# Fitting a minibinder to a DUF6950 protein

An asparagine sits on a loop of our target, a DUF6950 family protein from Sphingomonas, with its backbone available for hydrogen bonding. Beside it, a leucine, a proline and an isoleucine form a nonpolar patch edged with charged residues.

Target sequence: MHDLERRAQAVRATLSHWQGKPFAYGAVDCVKVGAWHLRQMGHHLTLGLAKAGTYRSAKGAKRALTKAGHDSVAAALLAGGLEQIPLAMALPGDLVLAEGSHGLESVGILIGNGAIAGFHEDAPDAGLQVIRLNSFAPVEAWRA

Starting binder: MSEEEFEAKLLKFFTNGEKEKIKETYKKIKKSSLSKESKERLLKVIKDFGSIVGIDIEEYIKN

Predicted structure:
Amino acid sequence: MHDLERRAQAVRATLSHWQGKPFAYGAVDCVKVGAWHLRQMGHHLTLGLAKAGTYRSAKGAKRALTKAGHDSVAAALLAGGLEQIPLAMALPGDLVLAEGSHGLESVGILIGNGAIAGFHEDAPDAGLQVIRLNSFAPVEAWRA
Amino acid sequence: MSEEEFEAKLLKFFTNGEKEKIKETYKKIKKSSLSKESKERLLKVIKDFGSIVGIDIEEYIKN
Repeated sequence: MHDLERRAQAVRATLSHWQGKPFAYGAVDCVKVGAWHLRQMGHHLTLGLAKAGTYRSAKGAKRALTKAGHDSVAAALLAGGLEQIPLAMALPGDLVLAEGSHGLESVGILIGNGAIAGFHEDAPDAGLQVIRLNSFAPVEAWRA
Repeated sequence: MSEEEFEAKLLKFFTNGEKEKIKETYKKIKKSSLSKESKERLLKVIKDFGSIVGIDIEEYIKN
């Protein structure tokens, strides 16, 4: 499958699958969406969450990640074999990270044209949405 | 121009929101010497990404 087609199909699949599912830590959250999306991109990753047990808060998600052996989402991505890249080099389908609560990064999926797929903090019940890159305020990117 | 060259340009143009360049590339693909299958694949992907980010190439041409 050509890279353009791979990226388009994965972004479409991710939006289609997660849209309309209200945000809930441990079930429908940006880390789980990110891991799911990476599998659509052809990666065999769980970001360590398969070993982490259940969690119902940002603090719980951070503790679950720590129990899986990672100090951060970025550390889990690195351990999974992904490469950190300059934000300016991100392509559609790559992951972008922003600062989040309690030391847990927020995960978004780059779409392009100034947009990412992510959860809007003011509308968690809308599920995964297309939101503005500037509103997400990413600080780093990871090549998917 | 090869299929790979079109793909690289399209990834850059979609990433940066270069709508006019996406429209130009769409037209160039249609007139290219690529196989029917390659053209159909590229044009479908352009429409899929356009739909996701609100860039309807056919609608843009009309306007």

Every structure and binding outcome here is a prediction drawn from a modeled interface, not a measurement.

The binder has 63 residues. On its helix 1, Glu7, Leu10 and Leu11 gather around target Leu4, while Phe14 and Thr15 make backbone hydrogen bonds with that asparagine, Asn113. On its helix 3, Val45, Phe49, Ile52 and Val53 span the surface from target Leu4 to Ile111. Each mutant is compared with its parent, the best design so far.

## 1. Glu3Lys, Glu7Arg, Leu11Ala, Lys19Phe

Q: What do Glu3Lys, Glu7Arg and Leu11Ala in helix 1 do alongside Lys19Phe in helix 2?

A: Predicted affinity is far lower, and no reliable pose emerges. The parent's Glu7 meets target His2 and Leu4, and its Leu11 covers target Leu4 and Pro92. Reversed charges or lost nonpolar bulk could be responsible.

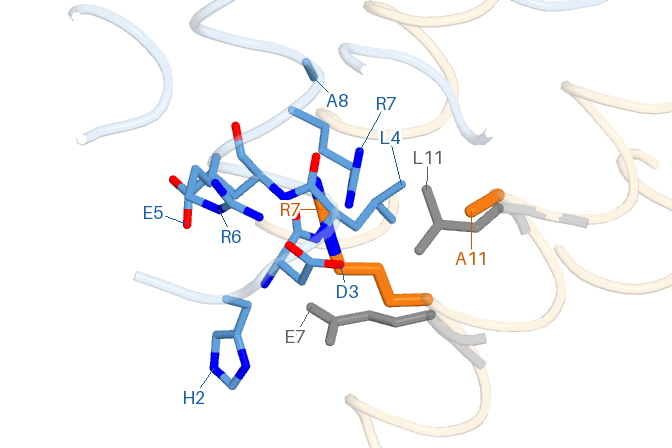
Glu7Arg and Leu11Ala overlaid on the parent's pose, with old side chains gray, new ones orange and target residues His2 through Ala8 blue. Throughout, dashed lines are the polar contacts of just the one model drawn; the description keeps to bonds found in a majority of the models.

## 2. Gly17Tyr

Q: How does Gly17Tyr, in the loop after helix 1, fare?

A: It is predicted to be very damaging. Glycine only grazes target Asn113, and the mutant cannot be placed with confidence. The loop may need glycine's flexibility or small size.

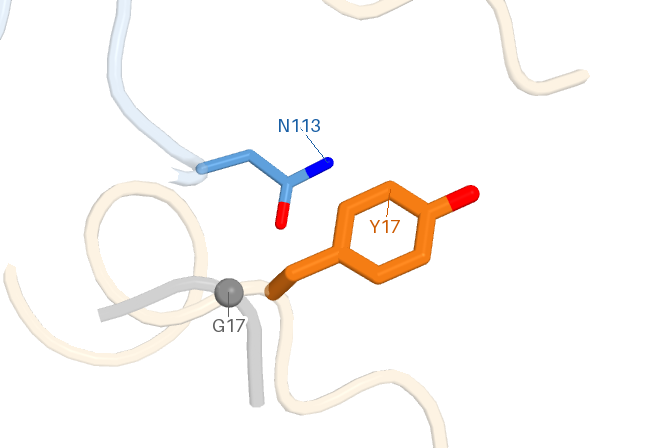
Gly17Tyr beside target Asn113.

## 3. Thr15Gln

Q: What comes of Thr15Gln, late in helix 1?

A: It is predicted to be advantageous and becomes the parent. Glutamine keeps the backbone bond to target Asn113 and, probably through its longer reach, adds contact with Ala90, Leu91 and Pro92. Binder Leu11 also gains target Arg7 and Leu91, and binder Val53 gains target Gly112.

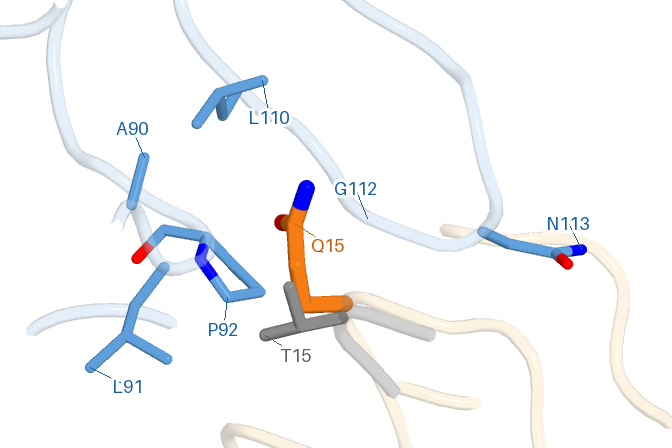
Thr15Gln with target Ala90, Leu91, Pro92 and Asn113.

## 4. Phe6Tyr, Phe14Leu, Gln15Asn, Val53Leu

Q: What happens when Phe6Tyr, Phe14Leu, Gln15Asn and Val53Leu are combined?

A: They are predicted to destabilize the complex greatly, leaving its geometry uncertain. Binder positions 14, 15 and 53 all bond to target Asn113 in the parent, while Phe6 makes no lasting contact. Asparagine may lack glutamine's reach, but no single cause is isolated.

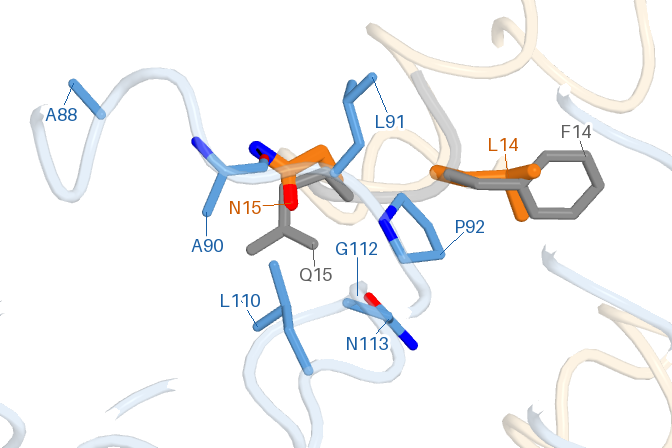
Gln15Asn and Phe14Leu near target Ala90, Leu91, Pro92 and Asn113.

## 5. Phe14Leu

Q: What does Phe14Leu do alone?

A: Predicted affinity is much lower, with no dependable pose. Phe14 bonds to target Asn113 through its backbone, which leucine shares, so that contact does not explain the loss. The ring may support this parent's internal packing.

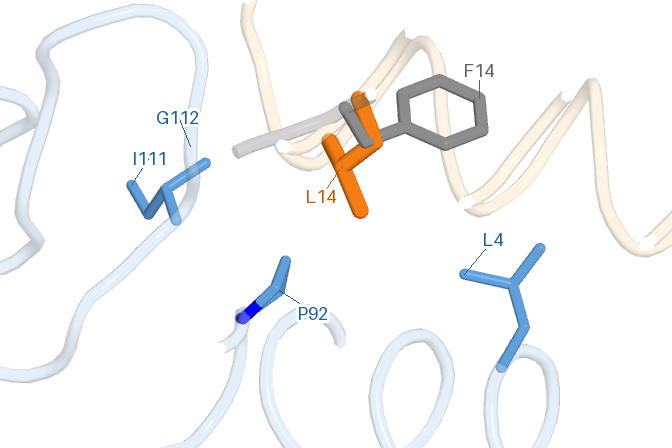
Phe14Leu with target Leu4, Pro92, Ile111 and Gly112.

## 6. Val53Ala

Q: How does helix 3 respond to Val53Ala?

A: The mutation is predicted to be tolerated, with about the same result, so the parent stays. Alanine gives up valine's packing against target Ile111, Gly112 and Asn113 but retains the backbone hydrogen bond to Asn113. Valine's extra methyl groups seem to add little.

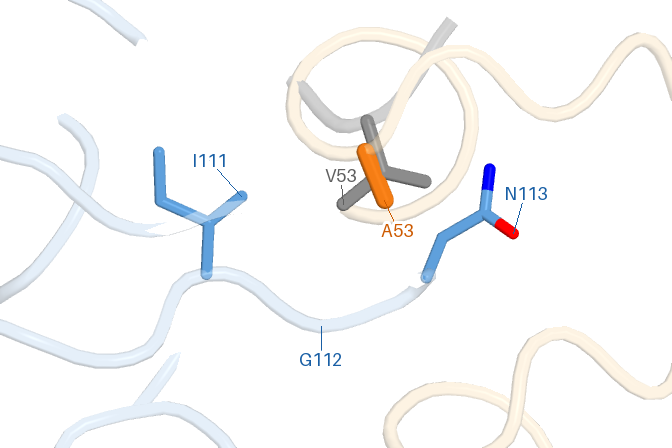
Val53Ala beside target Ile111, Gly112 and Asn113.

## 7. Glu7Arg, Leu42Val

Q: What about Glu7Arg in helix 1 with Leu42Val in helix 3?

A: The pair is predicted to be severely damaging, and no clear binding mode remains. Binder Glu7 lies against target His2 and Leu4, whereas Leu42 only brushes the latter. Charge reversal is a plausible cause, though valine could contribute.

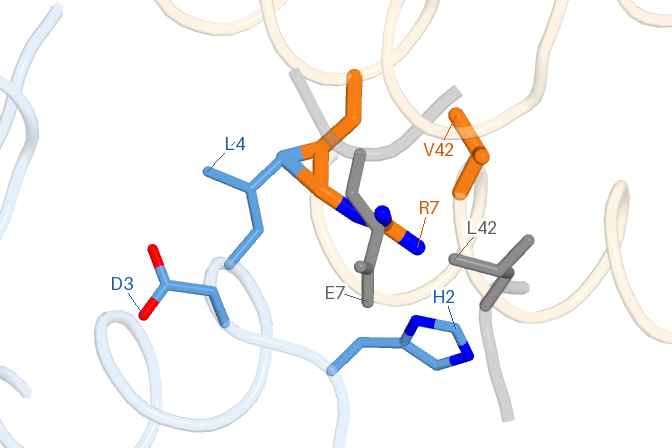
Glu7Arg and Leu42Val with target His2, Asp3 and Leu4.

## 8. Leu10Gln, Asp48Thr, Phe49Tyr, Ile55Met

Q: Where do Leu10Gln, Asp48Thr, Phe49Tyr and Ile55Met lead?

A: To far lower predicted affinity and an unresolved pose. Binder Leu10 and Phe49, both touching target Leu4, become more polar. Position 48 loses the charge for its salt bridge to target Arg12, and position 55 changes shape beside target Asn113. Any of these could matter.

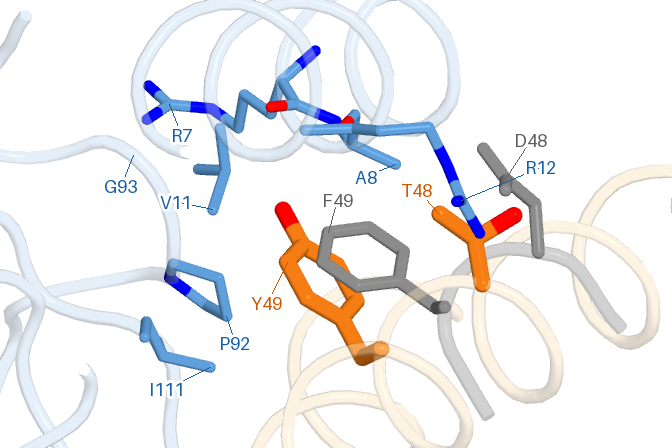
Phe49Tyr and Asp48Thr near target Arg7, Ala8, Arg12 and Pro92.

## 9. Phe49Leu

Q: What is the effect of Phe49Leu by itself?

A: It is predicted to destabilize the complex sharply. The ring spans target Leu4, Arg7, Ala8 and Pro92, and without it the binder has no convincing placement. In this parent, the smaller leucine may leave a gap.

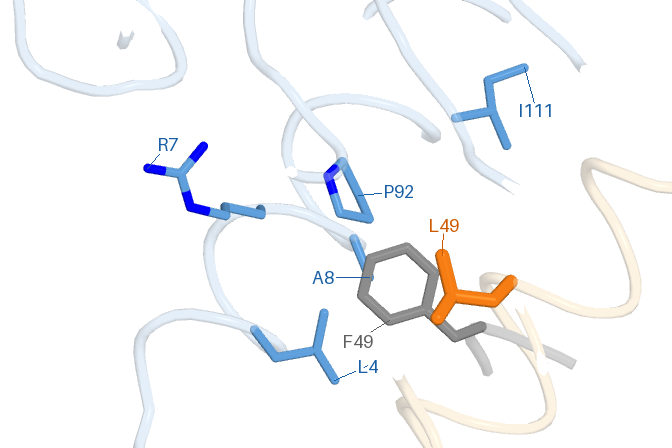
Phe49Leu among target Leu4, Arg7, Ala8, Pro92 and Ile111.

## 10. Glu7Lys

Q: What does a lone charge reversal, Glu7Lys, do?

A: It is predicted to be highly damaging, and no trustworthy pose survives. Glutamate meets target His2 and Leu4 at the start of a helix, where exposed backbone NH groups generally favor negative charge. That could explain the arginine mutants too.

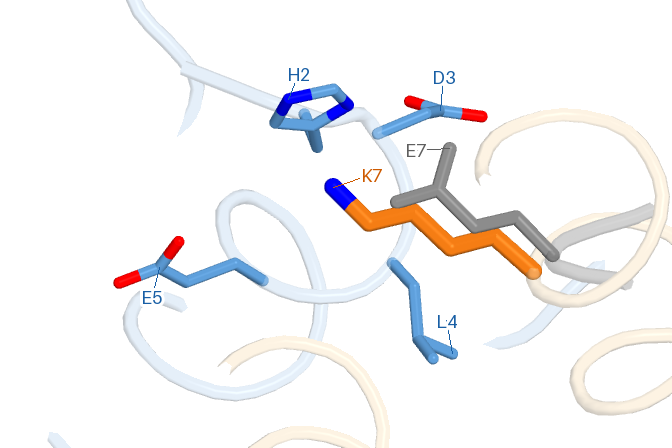
Glu7Lys overlaid on the parent's pose, with target His2 through Glu5.

## 11. Gly17His

Q: How does the binder's loop take Gly17His?

A: Predicted affinity is far lower, and the docking is uncertain. Glycine's faint contact with target Asn113 hardly explains this. As with tyrosine, the ring may crowd or strain the turn.

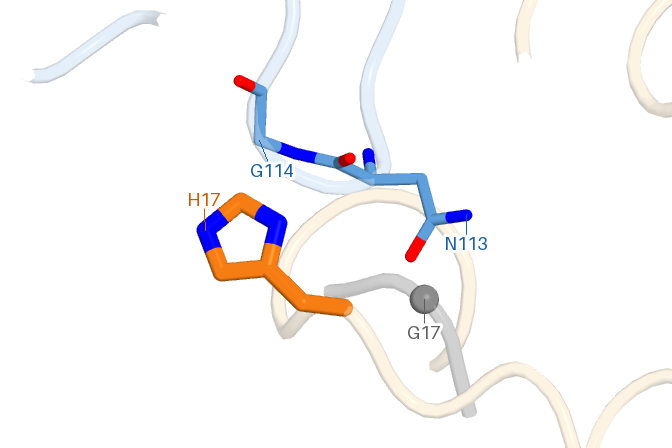
Gly17His beside target Asn113 and Gly114.

## 12. Lys9Leu, Asp48Glu, Phe49Leu, Val53Ala

Q: What results from Lys9Leu in helix 1 plus Asp48Glu, Phe49Leu and Val53Ala in helix 3?

A: The set is predicted to stabilize the complex, and all four carry forward. Glu48 keeps the salt bridge to target Arg12 but loses a backbone hydrogen bond. Leu49 only skims target Leu4, Ala8 and Ile111, Ala53 retains its bond to target Asn113, and position 9 stays off the interface.

These sparser contacts do not explain the gain. Since Phe49Leu alone is predicted to be very damaging, its effect apparently depends on the accompanying mutations.

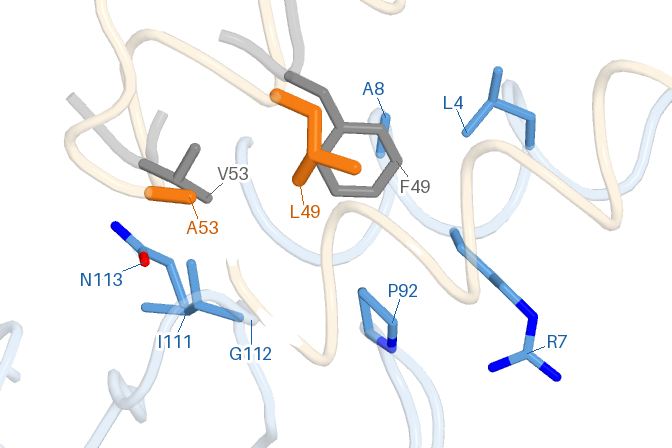
Phe49Leu and Val53Ala with target Leu4, Ala8, Pro92, Ile111 and Asn113.

## 13. Ile46Gly

Q: What follows when Ile46Gly removes a helix 3 side chain?

A: Predicted affinity is higher, making this the parent. Isoleucine has no steady target contact, and glycine scarcely reaches target Leu4. Elsewhere, binder Glu7 gains a hydrogen bond to that leucine's backbone, Leu11 meets target Asp3, and Leu49 meets target Pro92, while Arg41 leaves target Glu5. Glycine usually weakens helices, but here it may let the binder settle differently.

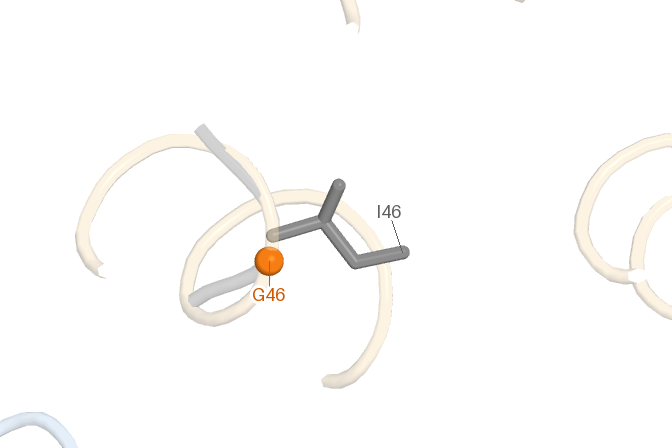
Ile46Gly, with no target residue near enough to draw.

## 14. Glu7Lys

Q: How does Glu7Lys behave in this parent?

A: It is again predicted to be very damaging, with no settled pose. Lysine's side chain cannot accept the hydrogen bond that glutamate takes from target Leu4's backbone, consistent with a preference for an acid here.

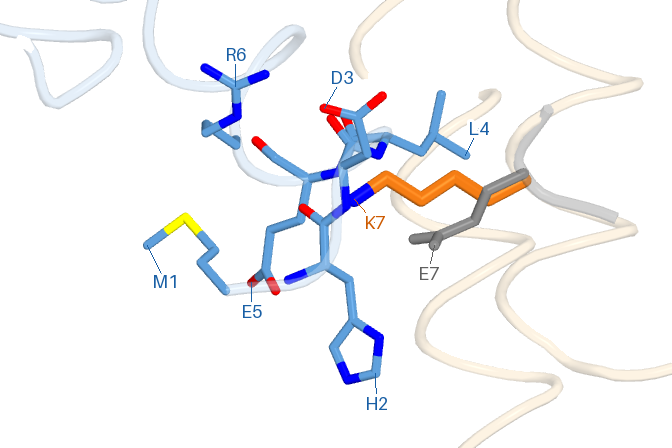
Glu7Lys overlaid on the parent's pose, with target Met1 through Arg6.

## 15. Leu11Val, Gly17Gln, Glu48Gln, Ala53Phe

Q: What do Leu11Val, Gly17Gln, Glu48Gln and Ala53Phe do together?

A: Much lower affinity is predicted, and the binder's position is unclear. Valine may fall short of Leu11's reach across target Asp3, Leu4, Arg7, Leu91 and Pro92. The mutant also replaces the loop glycine, neutralizes the partner of target Arg12 and adds bulk beside target Asn113, so blame cannot be assigned.

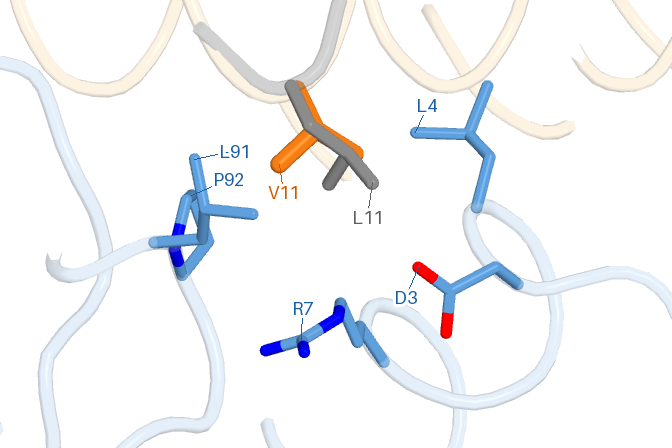
Leu11Val overlaid on the parent's pose, with target Asp3, Leu4, Arg7, Leu91 and Pro92.

## 16. Gln15Pro

Q: What does Gln15Pro do to the complex?

A: It is predicted to destabilize it greatly. Proline keeps target Leu91, Pro92 and the Asn113 backbone bond but loses Ala90. Binder Leu11 loses target Arg7, Leu91 and Pro92, although Leu49 gains target Ala8. Proline probably distorts the end of helix 1.

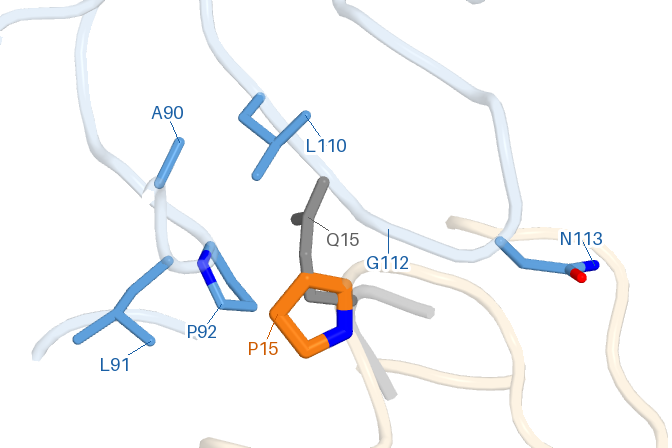
Gln15Pro with target Ala90, Leu91, Pro92 and Asn113.

## 17. Phe14Leu, Tyr60Leu

Q: How does Phe14Leu fare with Tyr60Leu in helix 4?

A: The pair is predicted to be advantageous and is kept. Position 14 retains its backbone bond to target Asn113, and position 60 remains outside the interface. Binder Leu49 gains target Ala8, and Ala53 gains target Ile111 and Gly112, while Glu48 no longer rests against target Arg12. Internal repacking, through Tyr60Leu or the intervening mutations, may explain why leucine now fits at 14.

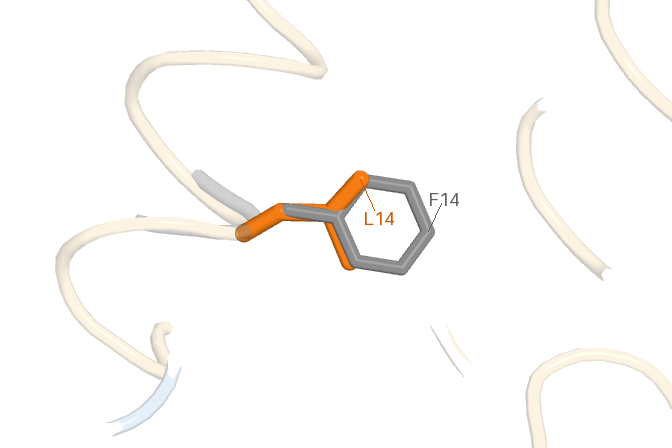
Phe14Leu, with no target residue within drawing range.

## 18. Gln15Leu

Q: What happens when Gln15Leu makes this position nonpolar?

A: Predicted affinity is far lower. Leucine keeps glutamine's contacts and adds target Leu110, and binder Glu48 again leans on target Arg12. However, binder Leu11 loses target Asp3 and Leu91, and Ala53 loses target Ile111. The branched side chain may fit locally while displacing other parts of the interface.

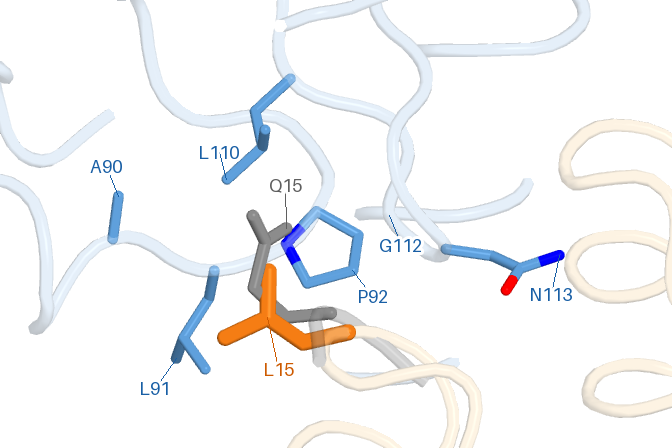
Gln15Leu with target Ala90, Leu91, Pro92, Leu110 and Asn113.

## 19. Leu42Gln

Q: What is the result of Leu42Gln in helix 3?

A: Predicted affinity is essentially unchanged, and the parent stays. Either residue makes only glancing contact with target Leu4, which may explain the tolerance. Binder Glu7 shifts its hydrogen bond from the backbone of target Leu4 to that of Asp3.

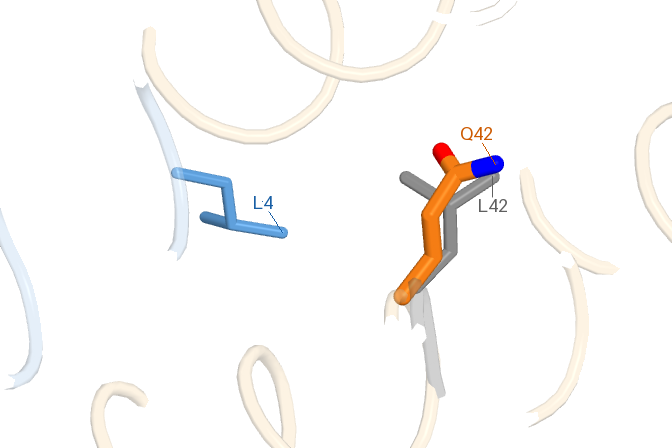
Leu42Gln beside target Leu4.

## What this target wants

The best design is mutant 17, with far higher predicted affinity than the start and a confidently modeled interface. It carries Lys9Leu, Phe14Leu, Thr15Gln, Ile46Gly, Asp48Glu, Phe49Leu, Val53Ala and Tyr60Leu.

Final binder: MSEEEFEALLLKFLQNGEKEKIKETYKKIKKSSLSKESKERLLKVGKELGSIAGIDIEELIKN

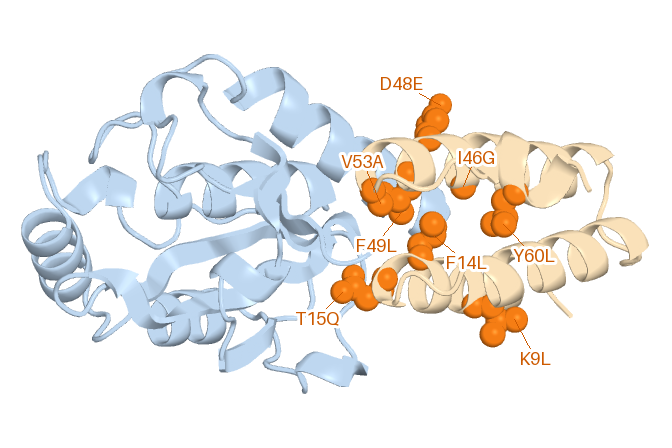
The final complex, with the target pale blue, the binder pale orange and side chains that differ from the start as orange spheres.

On binder helix 1, the predictions favor glutamate at 7 to meet the start of the target's first helix, leucine at 11 to bridge target Leu4 and Pro92, and glutamine at 15 along target Ala90 to Pro92. On helix 3, they favor nonpolar Val45, Leu49 and Ile52 across target Leu4, Ala8 and Ile111, with a small residue sufficient at 53. Binder positions 14, 15 and 53 hold target Asn113 through backbone hydrogen bonds.

The predictions argue against positive charge at binder position 7, proline or leucine at 15, and bulky replacements for Gly17. Leucine at 14 or 49 is favored only in company: each is predicted to be very damaging alone in an earlier parent, so both positions are best judged together with the binder's surrounding packing.